Scientist: What is the target?

Colleague: A DUF493 domain-containing protein from Bacteroidota, possibly just one domain of it. The site spans lysine-rich strands and loops and a neighbouring helix.

Scientist: The target sequence is: MFMQSPQSPFGNNEKLKFPLSYDLKIIVISGNNHDDNKAMCEQIFVKLNVRFSNWRQKESKKGKYTSYTVHVRIIDEMMMKQLYAELNSIPGIKMAI

The starting antibody Fv is: VH: QVQLKESGPGLVAPSQSLSITCTVSGLSLSGHAMNWVRQPPGKGLEWLGMILGMGIAYYNSTLKSRLSISKDNSKSQIFLKMNSLQTIDDARYYCVRTDEDGIELEYWGQGTLVTVSA VL: QAVVTQESALTTSPGETVTLTCRSSTGAVTEAHYANWVQEKPDHLFTGLIGATDDRLPGVPARFSGSLIGDKAALTITGAQTEDEAIYFCALLDNSRWVFGGGTKLTVL

Computed backbone of the complex, before any changes:
């Protein structure tokens, strides 16, 4: 059962419980301005009631993608799974970490 | 020196479960996606799944019902569990660490051979 | 559920330039697939070569380069060497999942 969950079956360093606050990384193929990219992500944050702050970004060395970082607060495992599924479904967005 | 080393049971009876541990040294697991990949004898590579830095896992869709990937950051270990093994699961199993953005398959372990004895 | 297709085998000679390709059943390979190239040598030794289409990974010789050519990802070896005889896999990221090609056996004679 827990094998279908991202929770560790061994469980020791994953003692952190929800709510969980961390820096979410989002990779976006270059082509839109930063405000548009952030707005697409923020629509999902608002929809799922995810608190967020402190956007940062870094261009890849060859300018082909932008790595965004945003601080988020995730209240439970269901919210986390929904957030990553929806972010990864946006065209041009790959790998939410 | 970054090193990934898989440790598994070698031989597994049919219908039993496989557990493999990947131990990482020289780099932090935090913030990096870790992947499991296998190579059946004489065949190509098959991606099994990955676990993201914060713990969410994605799985190969045809194998998802039998797989579980987890990690222990304090021990720098990533785990693969696979249920209901059959001889088609004979393979060398590898762990692979990505770059910080999760899009470059940078570091590959040596792999551990798993044989399902019939 | 994409199928990633590579040439099954290619032969080249030392000093020659050879290009391996990687195509997807779902359409053109783009920068959003983050094509990776991985080398397999005996005995089951895998080394990452290229990530994100054209980013040469640390320690990889400069003769290896990645690109998009038409609808395909490509690995080019400029001035092939005998030690480049190996199997080369491409991997494409699709829907947050990696899909490997079948591998290309490169013979250098």
């Amino acid at each position: 059962m827990f094998m279908q969950s991202p929770q560790s079956p061994f469980g020791n360093n994953e003692k952190l419980k929800f709510p969980l606050s961390y820096d979410l990384k989002i990779i976006v193929i270059s082509g839109n301005n930063h405000d548009d990219n952030k707005a697409m992500c923020e629509q999902i944050f608002v929809k799922l009631n995810v608190r967020f702050s402190n956007w940062r970004q870094k261009e890849s060395k060859k300018g082909k993608y932008t790595s965004y970082t945003v601080h988020v607060r995730i209240i439970d495992e269901m919210m986390m799974k929904q957030l990553y599924a929806e972010l990864n479904s946006i065209p041009g967005i790959k790998m939410a970490i | 020196q970054v090193q990934l080393k898989e440790s598994g049971p070698g031989l597994v009876a049919p219908s039993q479960s496989l557990s493999i541990t990947c131990t990482v040294s020289g780099l932090s697991l935090s913030g990096h996606a870790m992947n499991w990949v296998r190579q059946p004898p004489g065949k190509g590579l098959e991606w099994l799944g990955m676990i993201l830095g914060m713990g969410i896992a994605y799985y190969n869709s045809t194998l998802k019902s039998r797989l579980s990937i987890s990690k222990d950051n304090s021990k720098s270990q990533i785990f693969l569990k696979m249920n209901s093994l059959q001889t088609i699961d004979d393979a060398r199993y590898y762990c692979v660490r990505t770059d910080e953005d999760g899009i470059e398959l940078e570091y590959w372990g040596q792999g551990t051979l798993v044989t399902v004895s019939a | 559920q994409a199928v990633v297709t590579q040439e099954s085998a290619l032969t080249t000679s030392p000093g020659e330039t050879v290009t391996l390709t990687c195509r997807s059943s779902t359409g053109a390979v783009t920068e959003a697939h983050y094509a990776n190239w991985v080398q397999e040598k005996p005995d089951h030794l895998f080394t990452g070569l290229i990530g994100a289409t054209d980013d040469r990974l640390p320690g990889v010789p400069a003769r290896f380069s990645g690109s998009l050519i038409g609808d395909k990802a490509a690995l080019t070896i400029t001035g092939a060497q005998t030690e480049d005889e190996a199997i080369y896999f491409c991997a494409l990221l699709d829907n947050s999942r990696w899909v490997f090609g079948g591998g290309t056996k490169l013979t250098v004679l």

Colleague: Numbering is sequential along each chain. Antibody residues are marked heavy or light, and the rest are the target's. All structures and binding changes here are predictions, not measurements.

Scientist: What happens with heavy D99N and heavy D101N?

Colleague: The pair is predicted to be harmful. In CDR-H3, heavy D99 only grazes Y65, while heavy D101 forms a salt bridge with K25 and hydrogen bonds to Y65 and S67. The new pose is too uncertain to read. Lost charge may matter, but neither change is isolated.

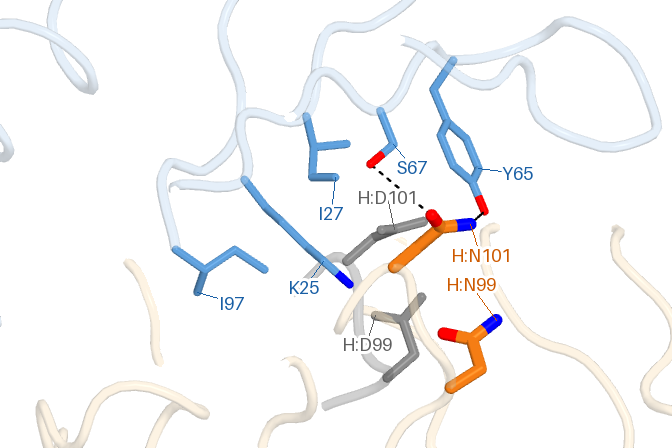
Heavy D99N and D101N near K25, Y65 and S67, with old side chains gray, new ones orange and target residues blue. Dashes in these pictures mark polar contacts in a single prediction; the text counts only contacts that most of the models share.

Scientist: And heavy G102P, in the same loop?

Colleague: Predicted affinity decreases. Proline rests against I27, M95 and I97, more contact than glycine makes, but light D54 loses its backbone hydrogen bond to K62. The loop may need glycine's flexibility or small size.

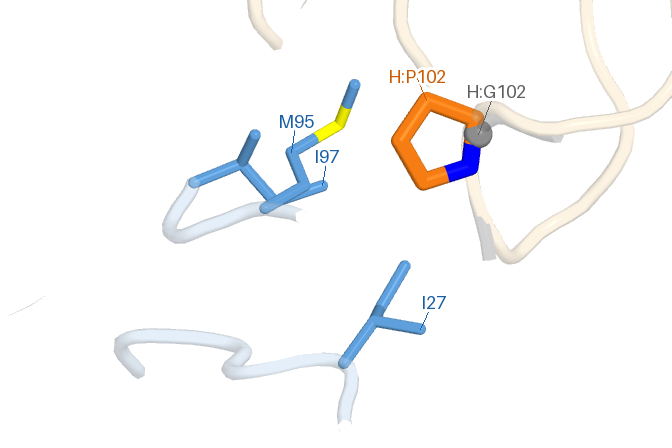
Heavy G102P near I27, M95 and I97, with the old binder laid onto the new pose.

Scientist: What about light Y34F with light S96N?

Colleague: Predicted affinity increases, making this the running best. In CDR-L1, phenylalanine keeps tyrosine's packing on I27, I29 and Y65 but leaves K94. In CDR-L3, asparagine gives up serine's hydrogen bond to N88. The pose shifts, bringing heavy Y58 against F10. The largely nonpolar patch may suit phenylalanine, though neither change can take sole credit.

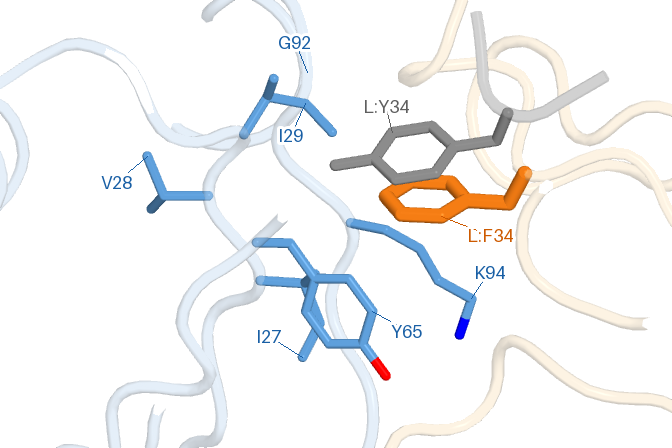
Light Y34F near I27, I29, Y65 and K94.

Scientist: How does heavy E100D compare?

Colleague: It is predicted to be harmless, without a gain. The shorter acid trades a salt bridge with K58 for a backbone hydrogen bond to K25, so that bridge seems dispensable. We keep glutamate.

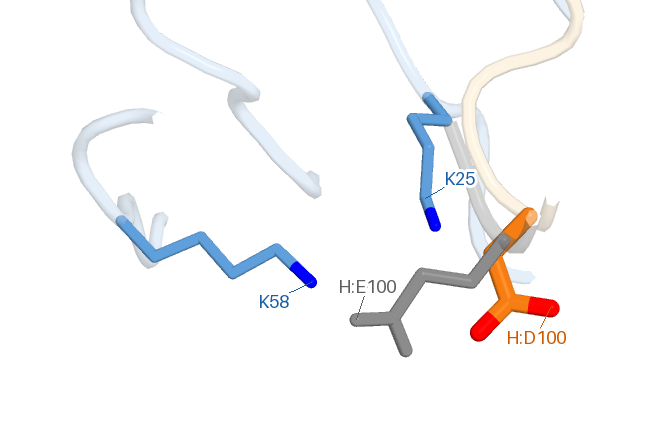
Heavy E100D near K25 and K58.

Scientist: And heavy D101E?

Colleague: Predicted affinity is about the same, so aspartate stays. Glutamate holds K25 and S67 and reaches K58, but loses the hydrogen bond to Y65. Either acid appears to suit these lysines.

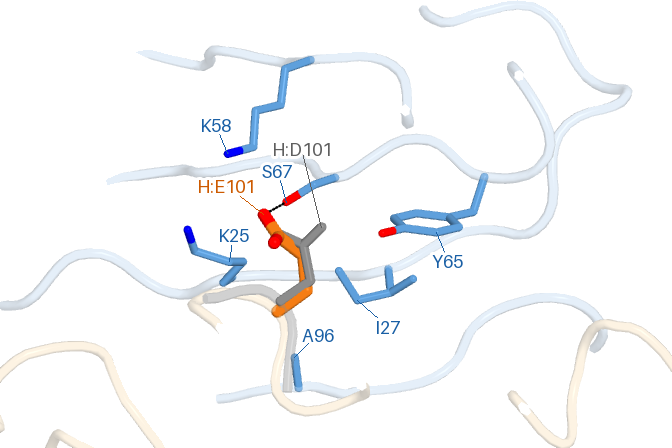
Heavy D101E near K25, K58, Y65 and S67.

Scientist: What do light D55L and light L93M do?

Colleague: The predicted effect is neutral, and neither is kept. In CDR-L2, leucine exchanges a salt bridge with K61 for packing on K62, suggesting that this bridge is also optional. Light position 93 makes no consistent contact either way.

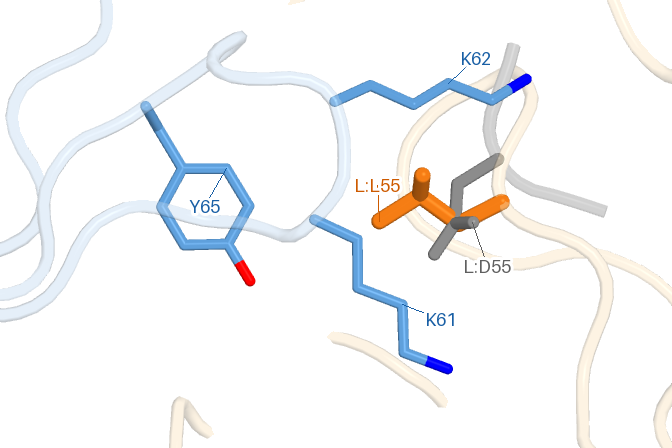
Light D55L near K61 and K62.

Scientist: Heavy L52W with heavy Y59H?

Colleague: Predicted affinity hardly moves, and the running best stands. In CDR-H2, tryptophan keeps leucine's contact with I97 and adds K25, while histidine lies against G11 as tyrosine does. The extra bulk brings no evident benefit.

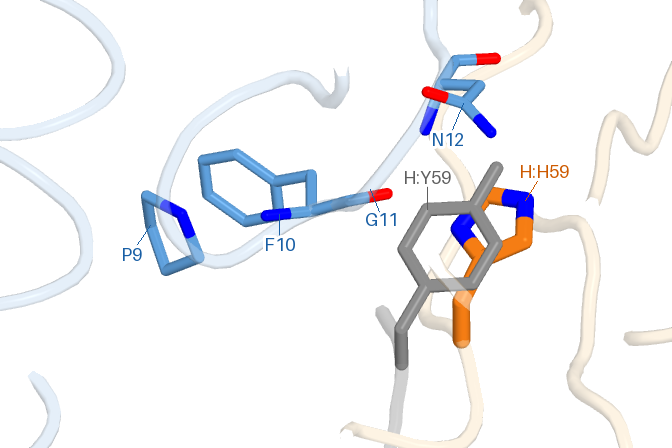
Heavy Y59H near F10, G11 and N12.

Scientist: What about light D54K?

Colleague: Predicted affinity is lower. Aspartate forms salt bridges with K62 and K64, whereas lysine merely brushes K62. Light E31 also loses its bridge to K64. Repulsion from this positive loop is the likely cause.

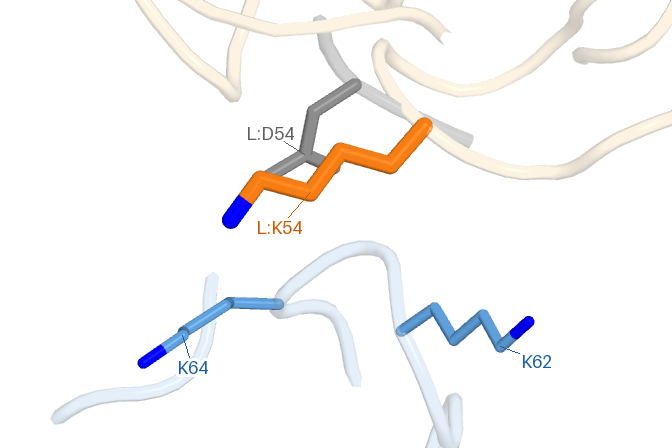
Light D54K near K62 and K64.

Scientist: And heavy G102V with light F34E?

Colleague: The predicted effect is negative. Valine meets Y65, and glutamate bonds to Y65 and K94, but the ring's packing on I27 and I29 disappears. The pose shifts, and heavy D101 loses its bridge to K25. Either replacing glycine or putting charge beside the isoleucines could be responsible.

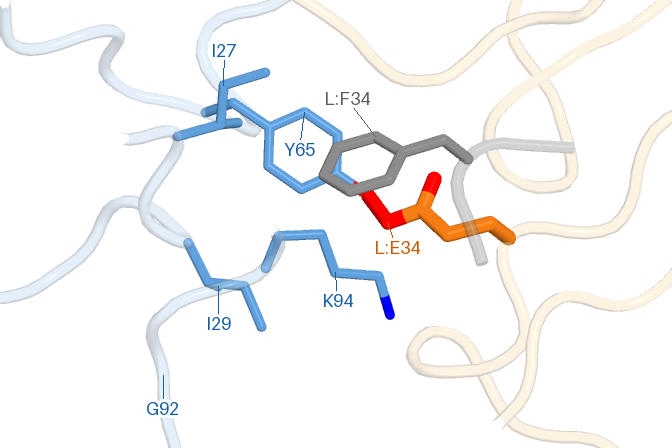
Light F34E near I27, I29, Y65 and K94.

Scientist: How do heavy D99S and light A32I fare?

Colleague: Together they are predicted to be harmful. Serine loses aspartate's faint contact with Y65. Isoleucine presses on I29 and K94, where alanine only skims I29. The pose moves and the heavy D101 bridge to K25 breaks, which may outweigh the added packing.

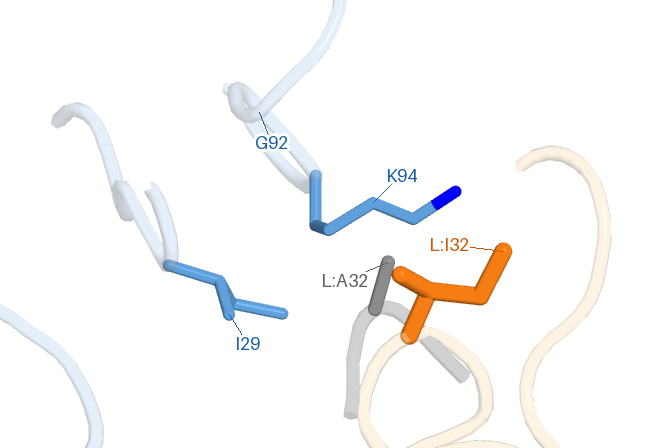
Light A32I near I29 and K94.

Scientist: What about heavy Y58N with light N96H?

Colleague: Predicted affinity is higher, and this becomes the running best. Heavy position 58 gives up P9 and F10. Histidine packs on N88 and K94 and hydrogen bonds to their backbones, where asparagine makes only glancing contact. In the shifted pose, heavy M50 meets M95, heavy L52 meets Y84 and heavy M54 meets M80. Histidine plausibly anchors this arrangement, but its effect is not isolated.

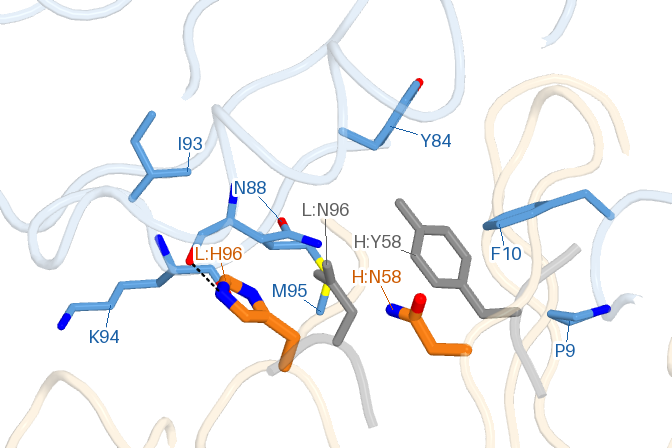
Light N96H and heavy Y58N near P9, F10, N88 and K94.

Scientist: And heavy I103G?

Colleague: Predicted affinity decreases sharply. Isoleucine lies against Y65, and glycine has no side chain to do so. The pose shifts, and heavy D101 loses its bonds to K25 and Y65, despite new light chain contacts. The isoleucine probably braces CDR-H3 against the target.

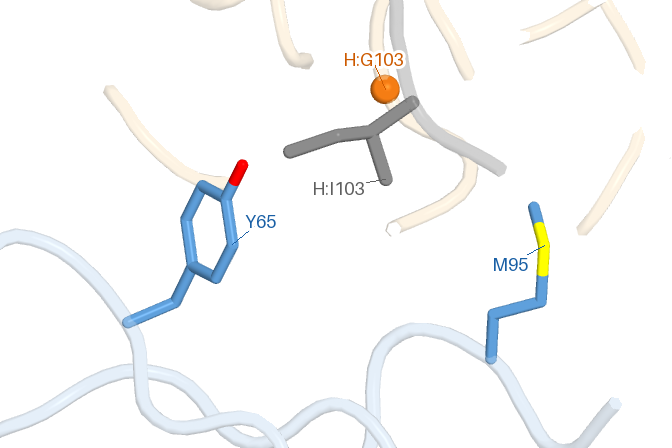
Heavy I103G near Y65 and M95.

Scientist: What happens with light F34W and light T53Y?

Colleague: The predicted effect is negative. Tryptophan gains I27 but leaves K94, and tyrosine packs on K64, which threonine scarcely reaches. The antibody shifts, parting heavy L52 from Y84 and heavy M54 from M80. The combined bulk may pull it off the helix.

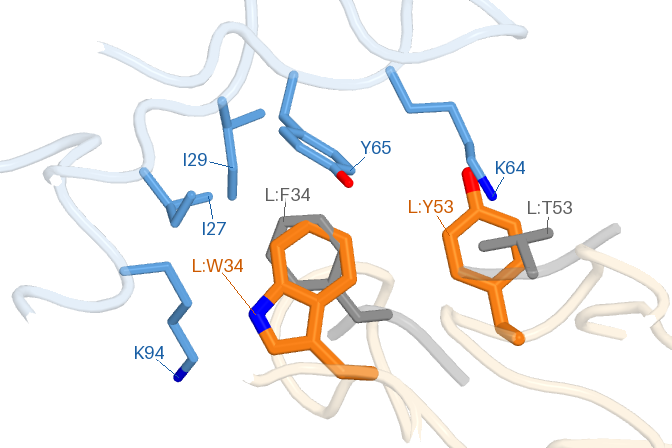
Light F34W and T53Y near I27, I29, K64, Y65 and K94.

Scientist: Light A32S?

Colleague: It is predicted to be harmless, but no better, so alanine stays. Serine touches I29 and K94 as alanine now does, although the pose shifts. Either small side chain seems to fit.

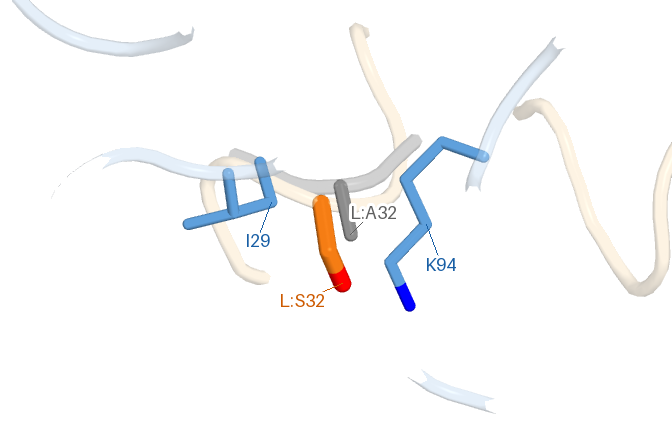
Light A32S near I29 and K94.

Scientist: And heavy I56Y?

Colleague: This change is predicted to be helpful and gives a new running best. Tyrosine keeps isoleucine's contacts with M80 and Y84 and adds K81, with a shift in pose. Its broad ring likely covers more of the helix.

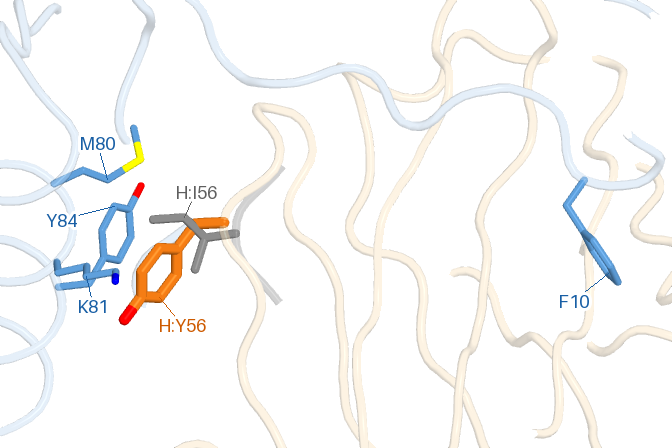
Heavy I56Y near M80, K81 and Y84.

Scientist: Which design is best overall?

Colleague: That one, carrying heavy I56Y and Y58N with light Y34F and S96H. Its modelled interface is confident, and its predicted affinity is far higher than at the start.

Its sequence is: VH: QVQLKESGPGLVAPSQSLSITCTVSGLSLSGHAMNWVRQPPGKGLEWLGMILGMGYANYNSTLKSRLSISKDNSKSQIFLKMNSLQTIDDARYYCVRTDEDGIELEYWGQGTLVTVSA VL: QAVVTQESALTTSPGETVTLTCRSSTGAVTEAHFANWVQEKPDHLFTGLIGATDDRLPGVPARFSGSLIGDKAALTITGAQTEDEAIYFCALLDNHRWVFGGGTKLTVL

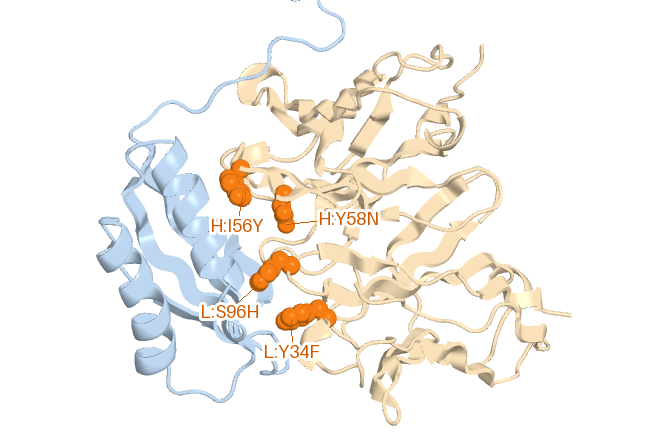
The final complex, with the target pale blue, the binder pale orange and side chains that differ from the start as orange spheres.

Scientist: So what does this target want?

Colleague: The predictions favor acids facing its lysines: aspartate or glutamate at heavy 101 for K25, and aspartate at light 54 for K62 and K64. They favor hydrophobic bulk at heavy 103 against Y65 and tyrosine at heavy 56 on the helix. Phenylalanine at light 34, over I27 and I29, and histidine at light 96, beside N88 and K94, also appear suitable, though each arrives with another change.

They argue against positive charge at light 54, stripping the side chain from heavy 103, and proline at heavy 102. With less certainty, they favor keeping heavy D99, heavy G102 and a small residue at light 32, and avoiding charge or extra bulk at light 34. Added contacts tend not to raise predicted affinity when they displace the existing anchors.